# Sequence Changes and Predicted Binding at the Terminal Helix of an Archaeal HrcA-Type Domain

A tyrosine near the start of the target's last helix marks one end of the site studied here. Beyond it the helix offers a run of leucines, a second tyrosine and, near its far end, a glutamate. The target is a winged helix-turn-helix transcription repressor HrcA DNA-binding domain-containing protein from an archaeon. The binder is a 91-residue helical miniprotein.

Target sequence: METRLKKLDEIGLETSAFKVLCLLSFNNRPLKPLEIAEWISEKPSTVRARLSELKEYDLVLSTPEGYLSRLNQYDMLMKLYRELKKELCS

Starting binder sequence: KKSKKKKRRVIREVISQLMMMLGEDSGEGKELKEILEELEEDEDVDLDEVKKFLIDLAVSMLRQFREQYKENPEEFSEEDVEMLKEALKSA

Predicted structure:
């Protein structure tokens, strides 16, 4: 199985998938698709599609109370740090 | 030519995510909001200086996670510890 961090690195910062993942990682509690959709101002159908993709990558998990990120705030901070150091358009 | 435009977008997104993580009411969050507003209003903002500030902030936050590890080592996986060590060496 590919590591979660390799899959995280494949997700672009400007994508709705990344926004969903960040929201879940920062909140430290389960969020339902409708809550996520309201927070990031997206359609619930889009959020559900992103959650399905993230679950397939093993980056989130589904519980009775909603979705949780398998990544913590540290993992997300490291992603942001790596992007800053990389200089995407050098 | 297009690299400055993309660099600006990446920086803006990083700022937005850090504001969410820190809280818009925090001292760092308010400073990030000011920088974000400057980026929207002034295309001549020094992106290298903003990047340097953001890197320094990220390192400071990573040091805080290191202190949390010392107090509660069982909350961190071996993978988390290795990544933290690498990030702090390269900072």
């Amino acid at each position: 199985m590919e590591t979660r961090l390799k899959k995280l690195d494949e997700i672009g910062l400007e994508t709705s998938a990344f926004k969903v993942l960040c929201l879940l990682s920062f909140n430290n509690r389960p969020l339902k698709p409708l809550e996520i959709a309201e927070w990031i101002s997206e359609k619930p159908s889009t959020v559900r599609a992103r959650l399905s993709e993230l679950k397939e990558y093993d980056l989130v998990l589904s519980t009775p109370e909603g979705y949780l990120s398998r990544l913590n705030q540290y993992d997300m901070l490291m992603k942001l740090y790596r992007e800053l150091k990389k200089e995407l358009c050098s | 030519k297009k690299s400055k435009k993309k660099k600006r977008r990446v920086i803006r997104e990083v700022i937005s995510q850090l504001m969410m993580m820190l809280g818009e009411d925090s001292g760092e969050g308010k400073e990030l909001k000011e920088i974000l507003e400057e980026l929207e209003e002034d295309e001549d903002v020094d992106l290298d200086e903003v990047k340097k500030f953001l890197i320094d902030l990220a390192v400071s936050m990573l040091r805080q996670f290191r202190e949390q590890y010392k107090e509660n080592p069982e909350e961190f996986s071996e993978e988390d510890v290795e990544m933290l060590k690498e990030a702090l060496k390269s900072a």

The tyrosine is Tyr74, the leucines include Leu77, Leu80 and Leu84, and the glutamate is Glu87. In the starting model, the binder's helix 1 lay between this helix and a second target surface containing Glu14, Cys22 and Phe26. Binder helix 3 covered the leucines, and helix 4 reached Tyr74.

Structures and binding effects alike came from a prediction model; they are reasonable guesses, not measurements. Every change below was made in the binder, each time to the running best.

## 1. Lys51→Gly + Val81→Thr

Lys51, on helix 3, packed against the target's Glu87. Val81, on helix 4, had no steady target contact. Against the running best, here the starting design, the pair was predicted to leave a better binder, and it was carried forward. Gly51 only grazed the target's Leu88, and Thr81 still touched nothing steadily. Elsewhere, the binder's Lys6 now packed on Glu87 and its Phe76 on Tyr74. Lys6 may have taken over the positive charge beside Glu87, though the two changes were not separated.

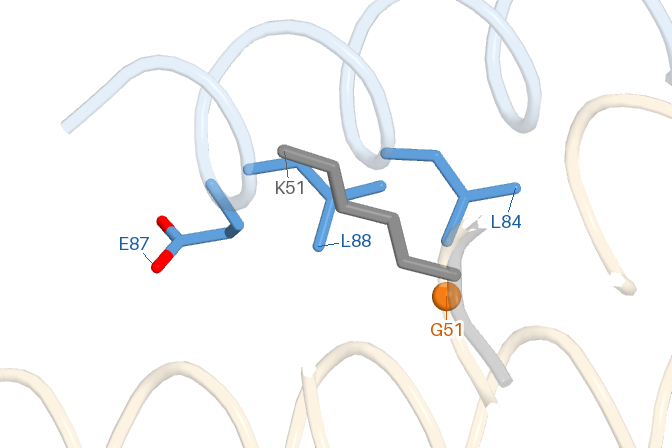
Lys51→Gly, with the old side chain in gray, the new residue in orange and the target's Leu84, Glu87 and Leu88 in blue. These views use one predicted model apiece and draw its polar contacts as dashes; the discussion ignores those that don't recur across predictions.

## 2. Lys7→Tyr + Ser77→Met

Lys7, on helix 1, packed against the target's Glu87, while Ser77, on helix 4, had no steady contact. Seemingly, the double variant's affinity for the target was far lower than that of the running best, which was kept. The model reached no trustworthy placement of this variant, so its new contacts cannot be read. Loss of a positive charge near Glu87 may have contributed, but the part played by Met77 is unknown.

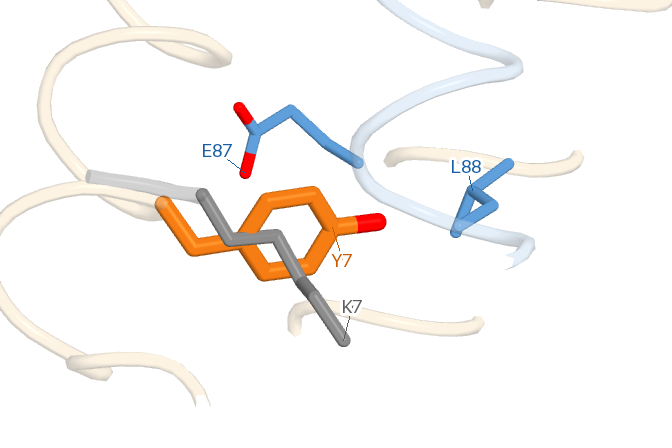
Lys7→Tyr, shown with the target's Glu87 and Leu88.

## 3. Glu75→Lys

Glu75, at the helix 4 end of the binder, made only slight contact with the target's Asn72. The Glu75→Lys variant bound the target about equally, probably, and the running best stayed in place. Lys75 lightly touched Asn72, Tyr74 and Asp75. The binder's Tyr69 gained packing on Tyr74, but its Met20 lost Phe26, its Met83 lost Met78, and the backbone hydrogen bond from Asp80 to Tyr74 disappeared. Any benefit from placing a lysine near Asp75 was perhaps offset by these losses.

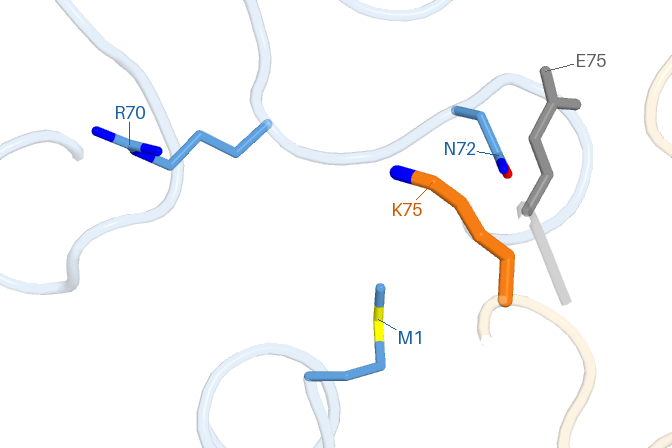
Glu75→Lys, with the old binder laid onto the new pose and the target's Met1, Arg70 and Asn72 drawn.

## 4. Met20→Ile + Asp80→His

Met20, on helix 1, packed on the target's Leu23 and Phe26. Asp80, on helix 4, packed on Tyr74 and hydrogen-bonded to it through its backbone, with its own negative charge close to the target's Asp75. Introducing both changes gave no predicted shift in binding, and neither was carried forward. Ile20 kept Leu23 but lost Phe26; His80 kept its packing on Tyr74 and hydrogen-bonded to Asp75. Relief of the like-charge contact may have been balanced by the lost packing.

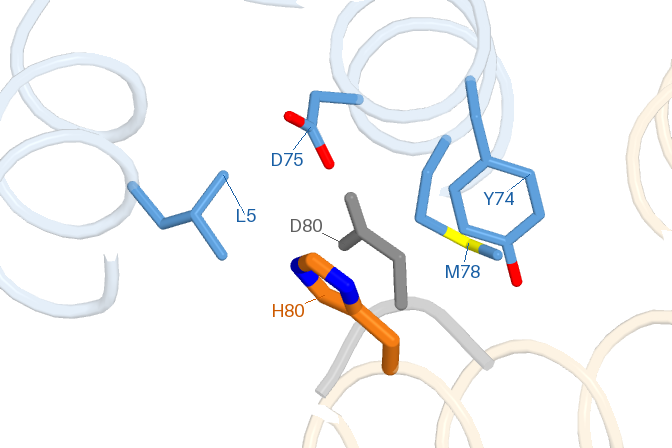
Asp80→His, shown with the target's Leu5, Tyr74, Asp75 and Met78.

## 5. Phe76→Pro + Asp80→Glu

Phe76, on helix 4, packed on the target's Tyr74, as did Asp80, which also held its backbone hydrogen bond there and lay near Asp75. Given these two changes, the model expected binding that was essentially unaltered, and the running best stood. Pro76 packed on Met78 and Tyr81 instead, while Glu80 formed a salt bridge with the target's Lys85. That new charge pairing may have compensated for what was lost at Tyr74.

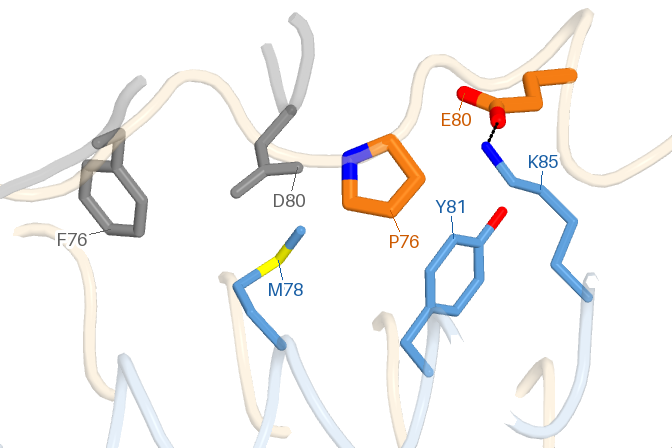
Phe76→Pro and Asp80→Glu, with the old binder laid onto the new pose and the target's Met78, Tyr81 and Lys85 drawn.

## 6. Phe76→His + Asp80→Phe

The same two helix 4 residues, with the same contacts to Tyr74, were changed again. Against the target, this variant was predicted to perform worse than the running best, and it was set aside. His76 only skimmed Tyr74. Phe80 packed on that tyrosine, but the backbone hydrogen bond was gone. One possible reason is that phenylalanine, unlike histidine or glutamate at position 80, offered no polar group to charged neighbors; the pair leaves the blame undivided.

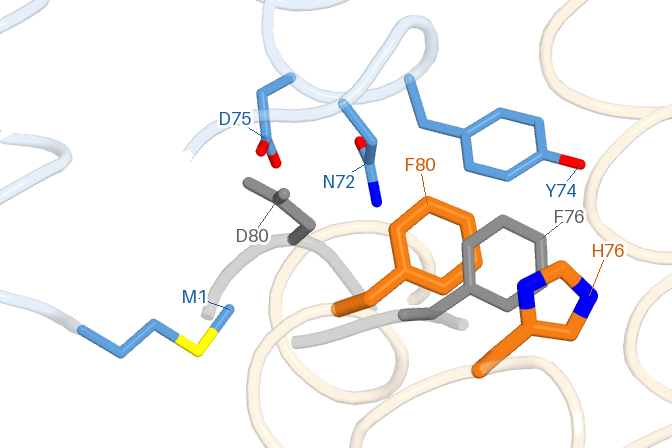
Phe76→His and Asp80→Phe, with the old binder laid onto the new pose and the target's Met1, Asn72, Tyr74 and Asp75 drawn.

## 7. Val14→Phe + Ile55→Val

Val14, on helix 1, packed on the target's Leu84. Ile55, on helix 3, packed on Leu84, Lys85 and Leu88. Against the running best, the pair was predicted to leave a poorer binder, and it was not adopted. Phe14 reached both Leu80 and Leu84, but Val55 lost Leu88, and the binder's Leu18 and Leu54 lost their packing on Leu80 and Leu84 respectively. The larger ring may have displaced neighboring side chains.

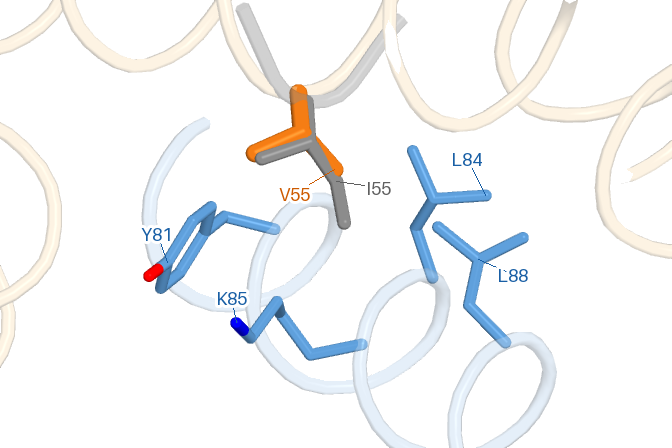
Ile55→Val, shown with the target's Tyr81, Leu84, Lys85 and Leu88.

## 8. Ala58→Met

Ala58, on helix 3, faced the leucine-rich helix but made only marginal contact with the target's Leu77. Seemingly, the Ala58→Met variant's affinity for the target was higher than that of the running best, and the change was carried forward. Met58 packed on Leu77, Leu80, Tyr81 and Leu84. The binder's Val10 gained Leu84, though its Leu18 lost Leu80. A longer nonpolar side chain probably covered greasy surface that alanine was too small to reach.

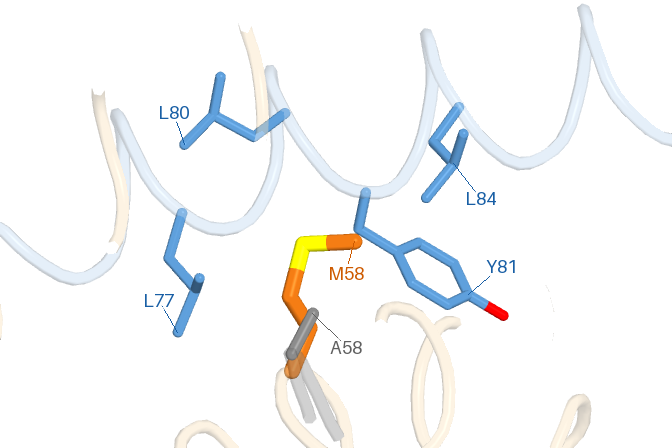
Ala58→Met, shown with the target's Leu77, Leu80, Tyr81 and Leu84.

## 9. Arg9→Met + Glu13→Arg

Arg9, on helix 1, packed on the target's Glu14 and formed a salt bridge with it. Glu13, one turn along, packed on the target's Leu13. The double variant bound the target worse, probably, and the running best remained. Met9 still packed on Glu14 but could not pair with its charge; Arg13 packed on Leu13 and Glu14. The lost salt bridge is a likely contributor, although Arg13 was not tested alone.

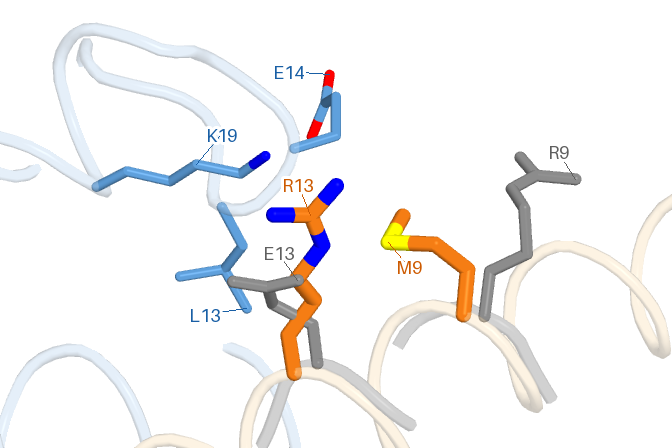
Arg9→Met and Glu13→Arg, shown with the target's Leu13, Glu14 and Lys19.

## 10. Arg9→Lys + Leu54→Tyr

Arg9 again began with its packing and salt bridge to the target's Glu14, and Leu54, on helix 3, packed on Leu84. Introducing these changes gave a predicted decline in binding, so neither was kept. Lys9 packed on Glu14 without the modelled salt bridge, and Tyr54 hardly met Leu84. Tyrosine's greater bulk and polarity may suit this leucine contact poorly, but the effect of Lys9 cannot be subtracted.

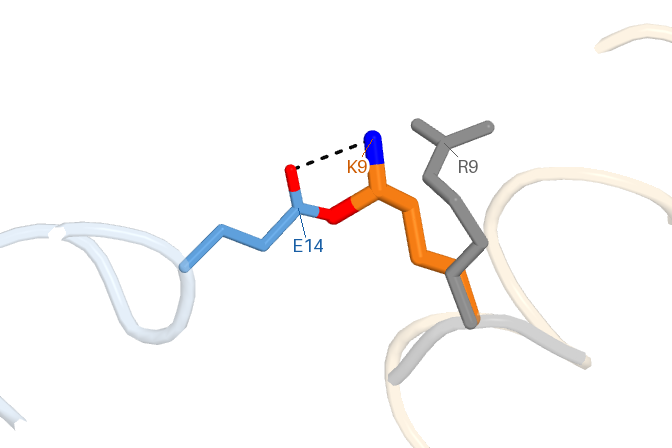
Arg9→Lys, shown with the target's Glu14.

## 11. Gln17→Asn + Asp80→Lys

Gln17, on helix 1, packed on the target's Cys22 and Leu80. Asp80 held its backbone hydrogen bond to Tyr74 and lay close to the like-charged Asp75. Given both changes, the model expected improved binding, and they joined the running best. Asn17 kept its partners and added Phe18, while the Lys80 side chain hydrogen-bonded to the backbone of the target's Leu71. Removing a negative charge from beside Asp75 may have helped; the share due to Asn17 is unresolved.

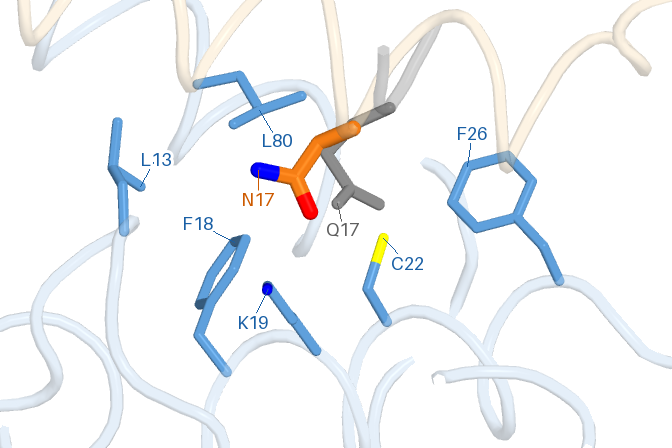
Gln17→Asn, shown with the target's Leu13, Phe18, Lys19, Cys22, Phe26 and Leu80.

## 12. Leu18→Pro + Phe65→Tyr

Leu18, within helix 1, packed on the target's Leu80. Phe65, on helix 3, packed on Gln73, Tyr74 and Leu77. Against the target, the pair was predicted to perform worse than the running best, and it was dropped. Pro18 still met Leu80, and Tyr65 hydrogen-bonded to Asn72 but kept only Tyr74 of its former partners. Nearby, Asn17 lost Phe18 and Leu80, and Val10 lost Leu84. Proline commonly disturbs helices, which might explain the losses along helix 1.

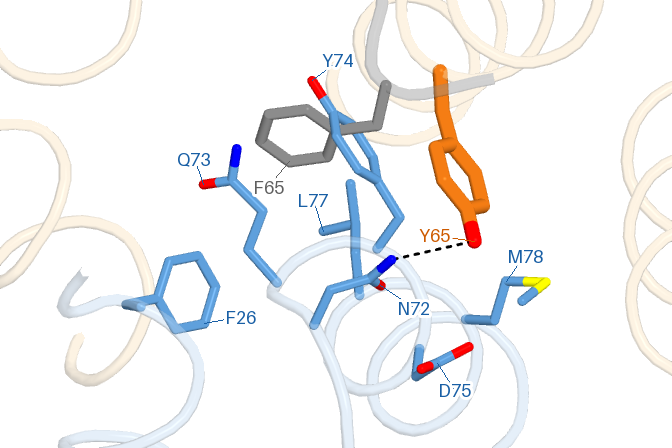
Phe65→Tyr, shown with the target's Phe26, Asn72, Gln73, Tyr74, Asp75, Leu77 and Met78.

## 13. Lys6→Arg + Met20→Ile

Lys6, near the start of helix 1, packed on and salt-bridged to the target's Glu87. Met20 now packed on Cys22 and Leu23. Against the running best, the pair was predicted to leave a better binder, and it was carried forward. Arg6 preserved both interactions with Glu87, and Ile20 added Lys19 to its partners. The binder's Lys7 regained contact with Glu87, and the Asn17 side chain hydrogen-bonded to the backbone of Leu13. The compact, nonpolar isoleucine may suit this surface, but the gain cannot be assigned to either change.

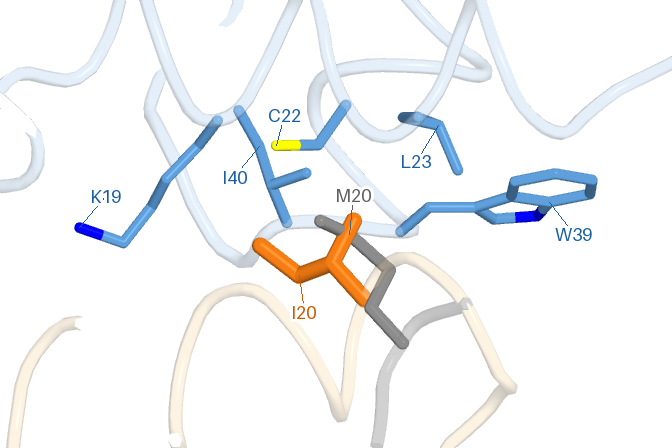
Met20→Ile, shown with the target's Lys19, Cys22, Leu23, Trp39 and Ile40.

## 14. Val59→Leu + Lys85→Gly

Val59, on helix 3, packed on the target's Tyr81. The binder's Lys85, on helix 4, had no steady target contact. Seemingly, the double variant's affinity was about the same as that of the running best, which was retained. Leu59 still packed on Tyr81, and Gly85 made no steady contact. Swapping one nonpolar side chain for another probably preserved the character of the Tyr81 contact.

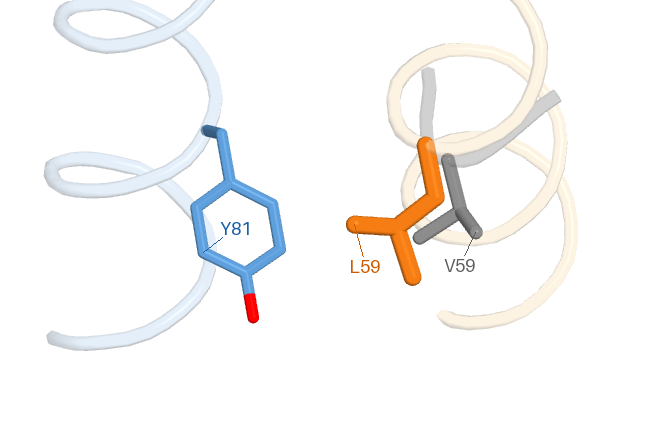
Val59→Leu, shown with the target's Tyr81.

## 15. Phe65→Tyr

Phe65 now packed on the target's Phe26, Gln73 and Leu77. On its own, the Phe65→Tyr variant bound about equally, probably, and was not carried forward. Tyr65 kept all three partners, although the pose shifted and the binder's Lys7 lost its contacts with Glu87. Retaining an aromatic ring may explain the tolerance. The result also makes Pro18 the likelier source of the decline in trial 12, though the background had since changed.

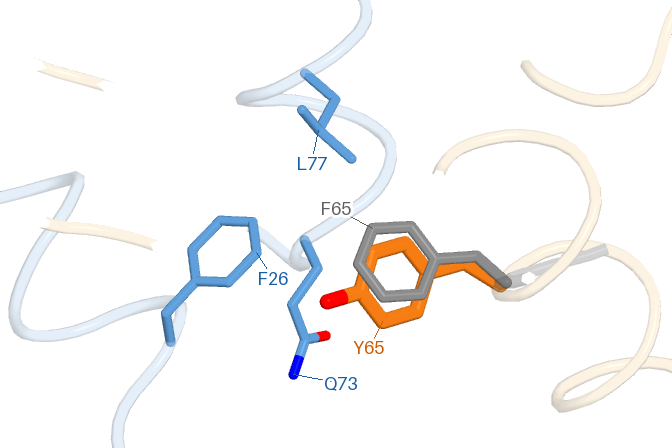
Phe65→Tyr, shown with the target's Phe26, Gln73 and Leu77.

## 16. Leu84→Met

The binder's Leu84, on helix 4, packed on the target's Leu68, away from the main leucine strip. Introducing methionine gave no predicted shift in binding, and the running best was unchanged. Met84 had no steady target contact. The leucine's contact therefore seems to have contributed little.

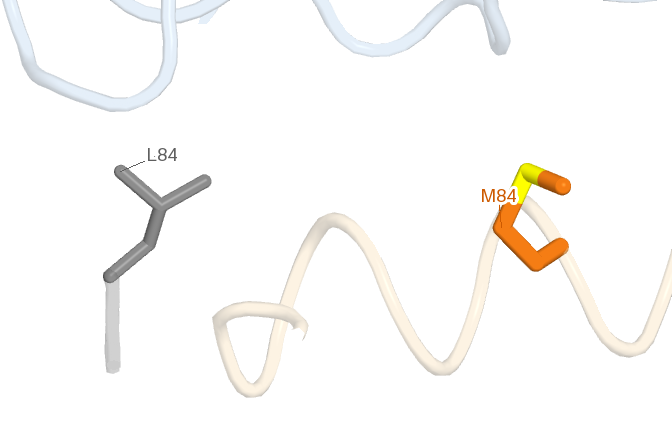
Leu84→Met, with the old binder laid onto the new pose and no target residue close enough to be drawn.

## 17. Glu13→Asp + Phe65→Tyr

Glu13 packed on the target's Leu13 and Glu14 and formed a salt bridge with Lys19; Phe65 packed on Phe26, Gln73 and Leu77. Given both changes, the model expected binding that was about unaltered, and neither was adopted. Asp13 kept its packing but lost the salt bridge, leaving its charge near Glu14. Tyr65 kept its partners and added Tyr74. That extra aromatic contact may have offset the weaker charge arrangement.

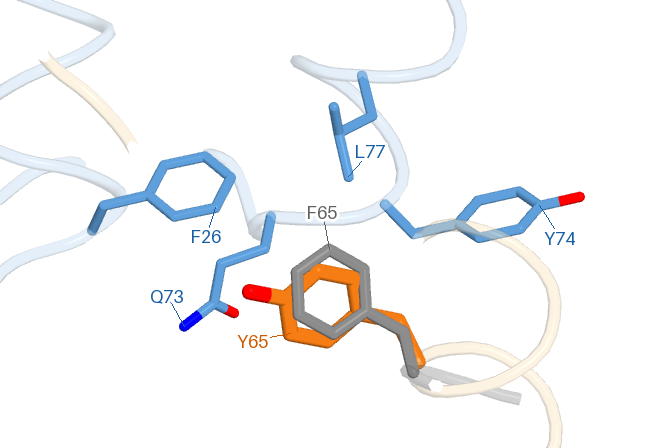
Phe65→Tyr, shown with the target's Phe26, Gln73, Tyr74 and Leu77.

## The best design

The overall best was the design reached in trial 13. It combined Lys6→Arg, Gln17→Asn, Met20→Ile, Lys51→Gly, Ala58→Met, Asp80→Lys and Val81→Thr. It was predicted to bind far better than the start, through a confidently modelled interface.

Final binder sequence: KKSKKRKRRVIREVISNLMIMLGEDSGEGKELKEILEELEEDEDVDLDEVGKFLIDLMVSMLRQFREQYKENPEEFSEEKTEMLKEALKSA

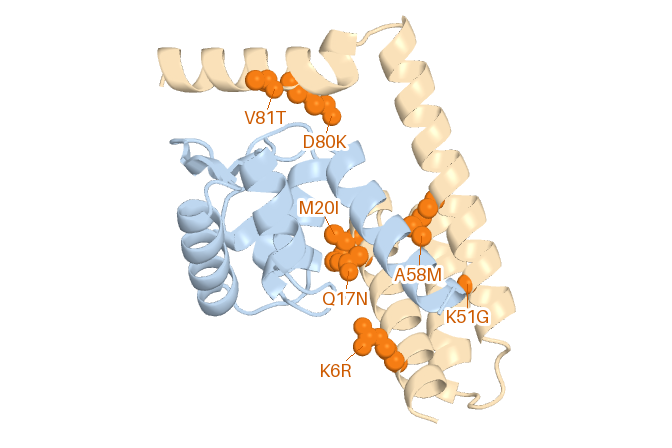
The whole final complex, with the target in pale blue, the binder in pale orange and the side chains that differ from the start as orange spheres.

## What this target wants from a binder

The predictions favor a nonpolar helix 3 face against the target's Leu77, Leu80, Tyr81 and Leu84. Position 58 gives the clearest lesson: methionine there improved on alanine by itself. Leucine at 54 and isoleucine at 55 also serve this strip, and their replacements appeared only in poorer pairs. Position 65 wants an aromatic ring, with tyrosine about as good as phenylalanine.

On helix 1, positive side chains at 6 and 7 suit Glu87, and arginine at 9 suits Glu14. Small or medium nonpolar residues fit at 14 and 20, and asparagine is welcome at 17. On helix 4, lysine at 80 suits the surroundings of Asp75 better than aspartate appears to, though its gain came together with Asn17.

The predictions advise against losing the positive charge at 7 or the arginine at 9, placing proline at 18, or putting bulky aromatics at 14 and 54. Each of those warnings comes from paired changes and remains provisional.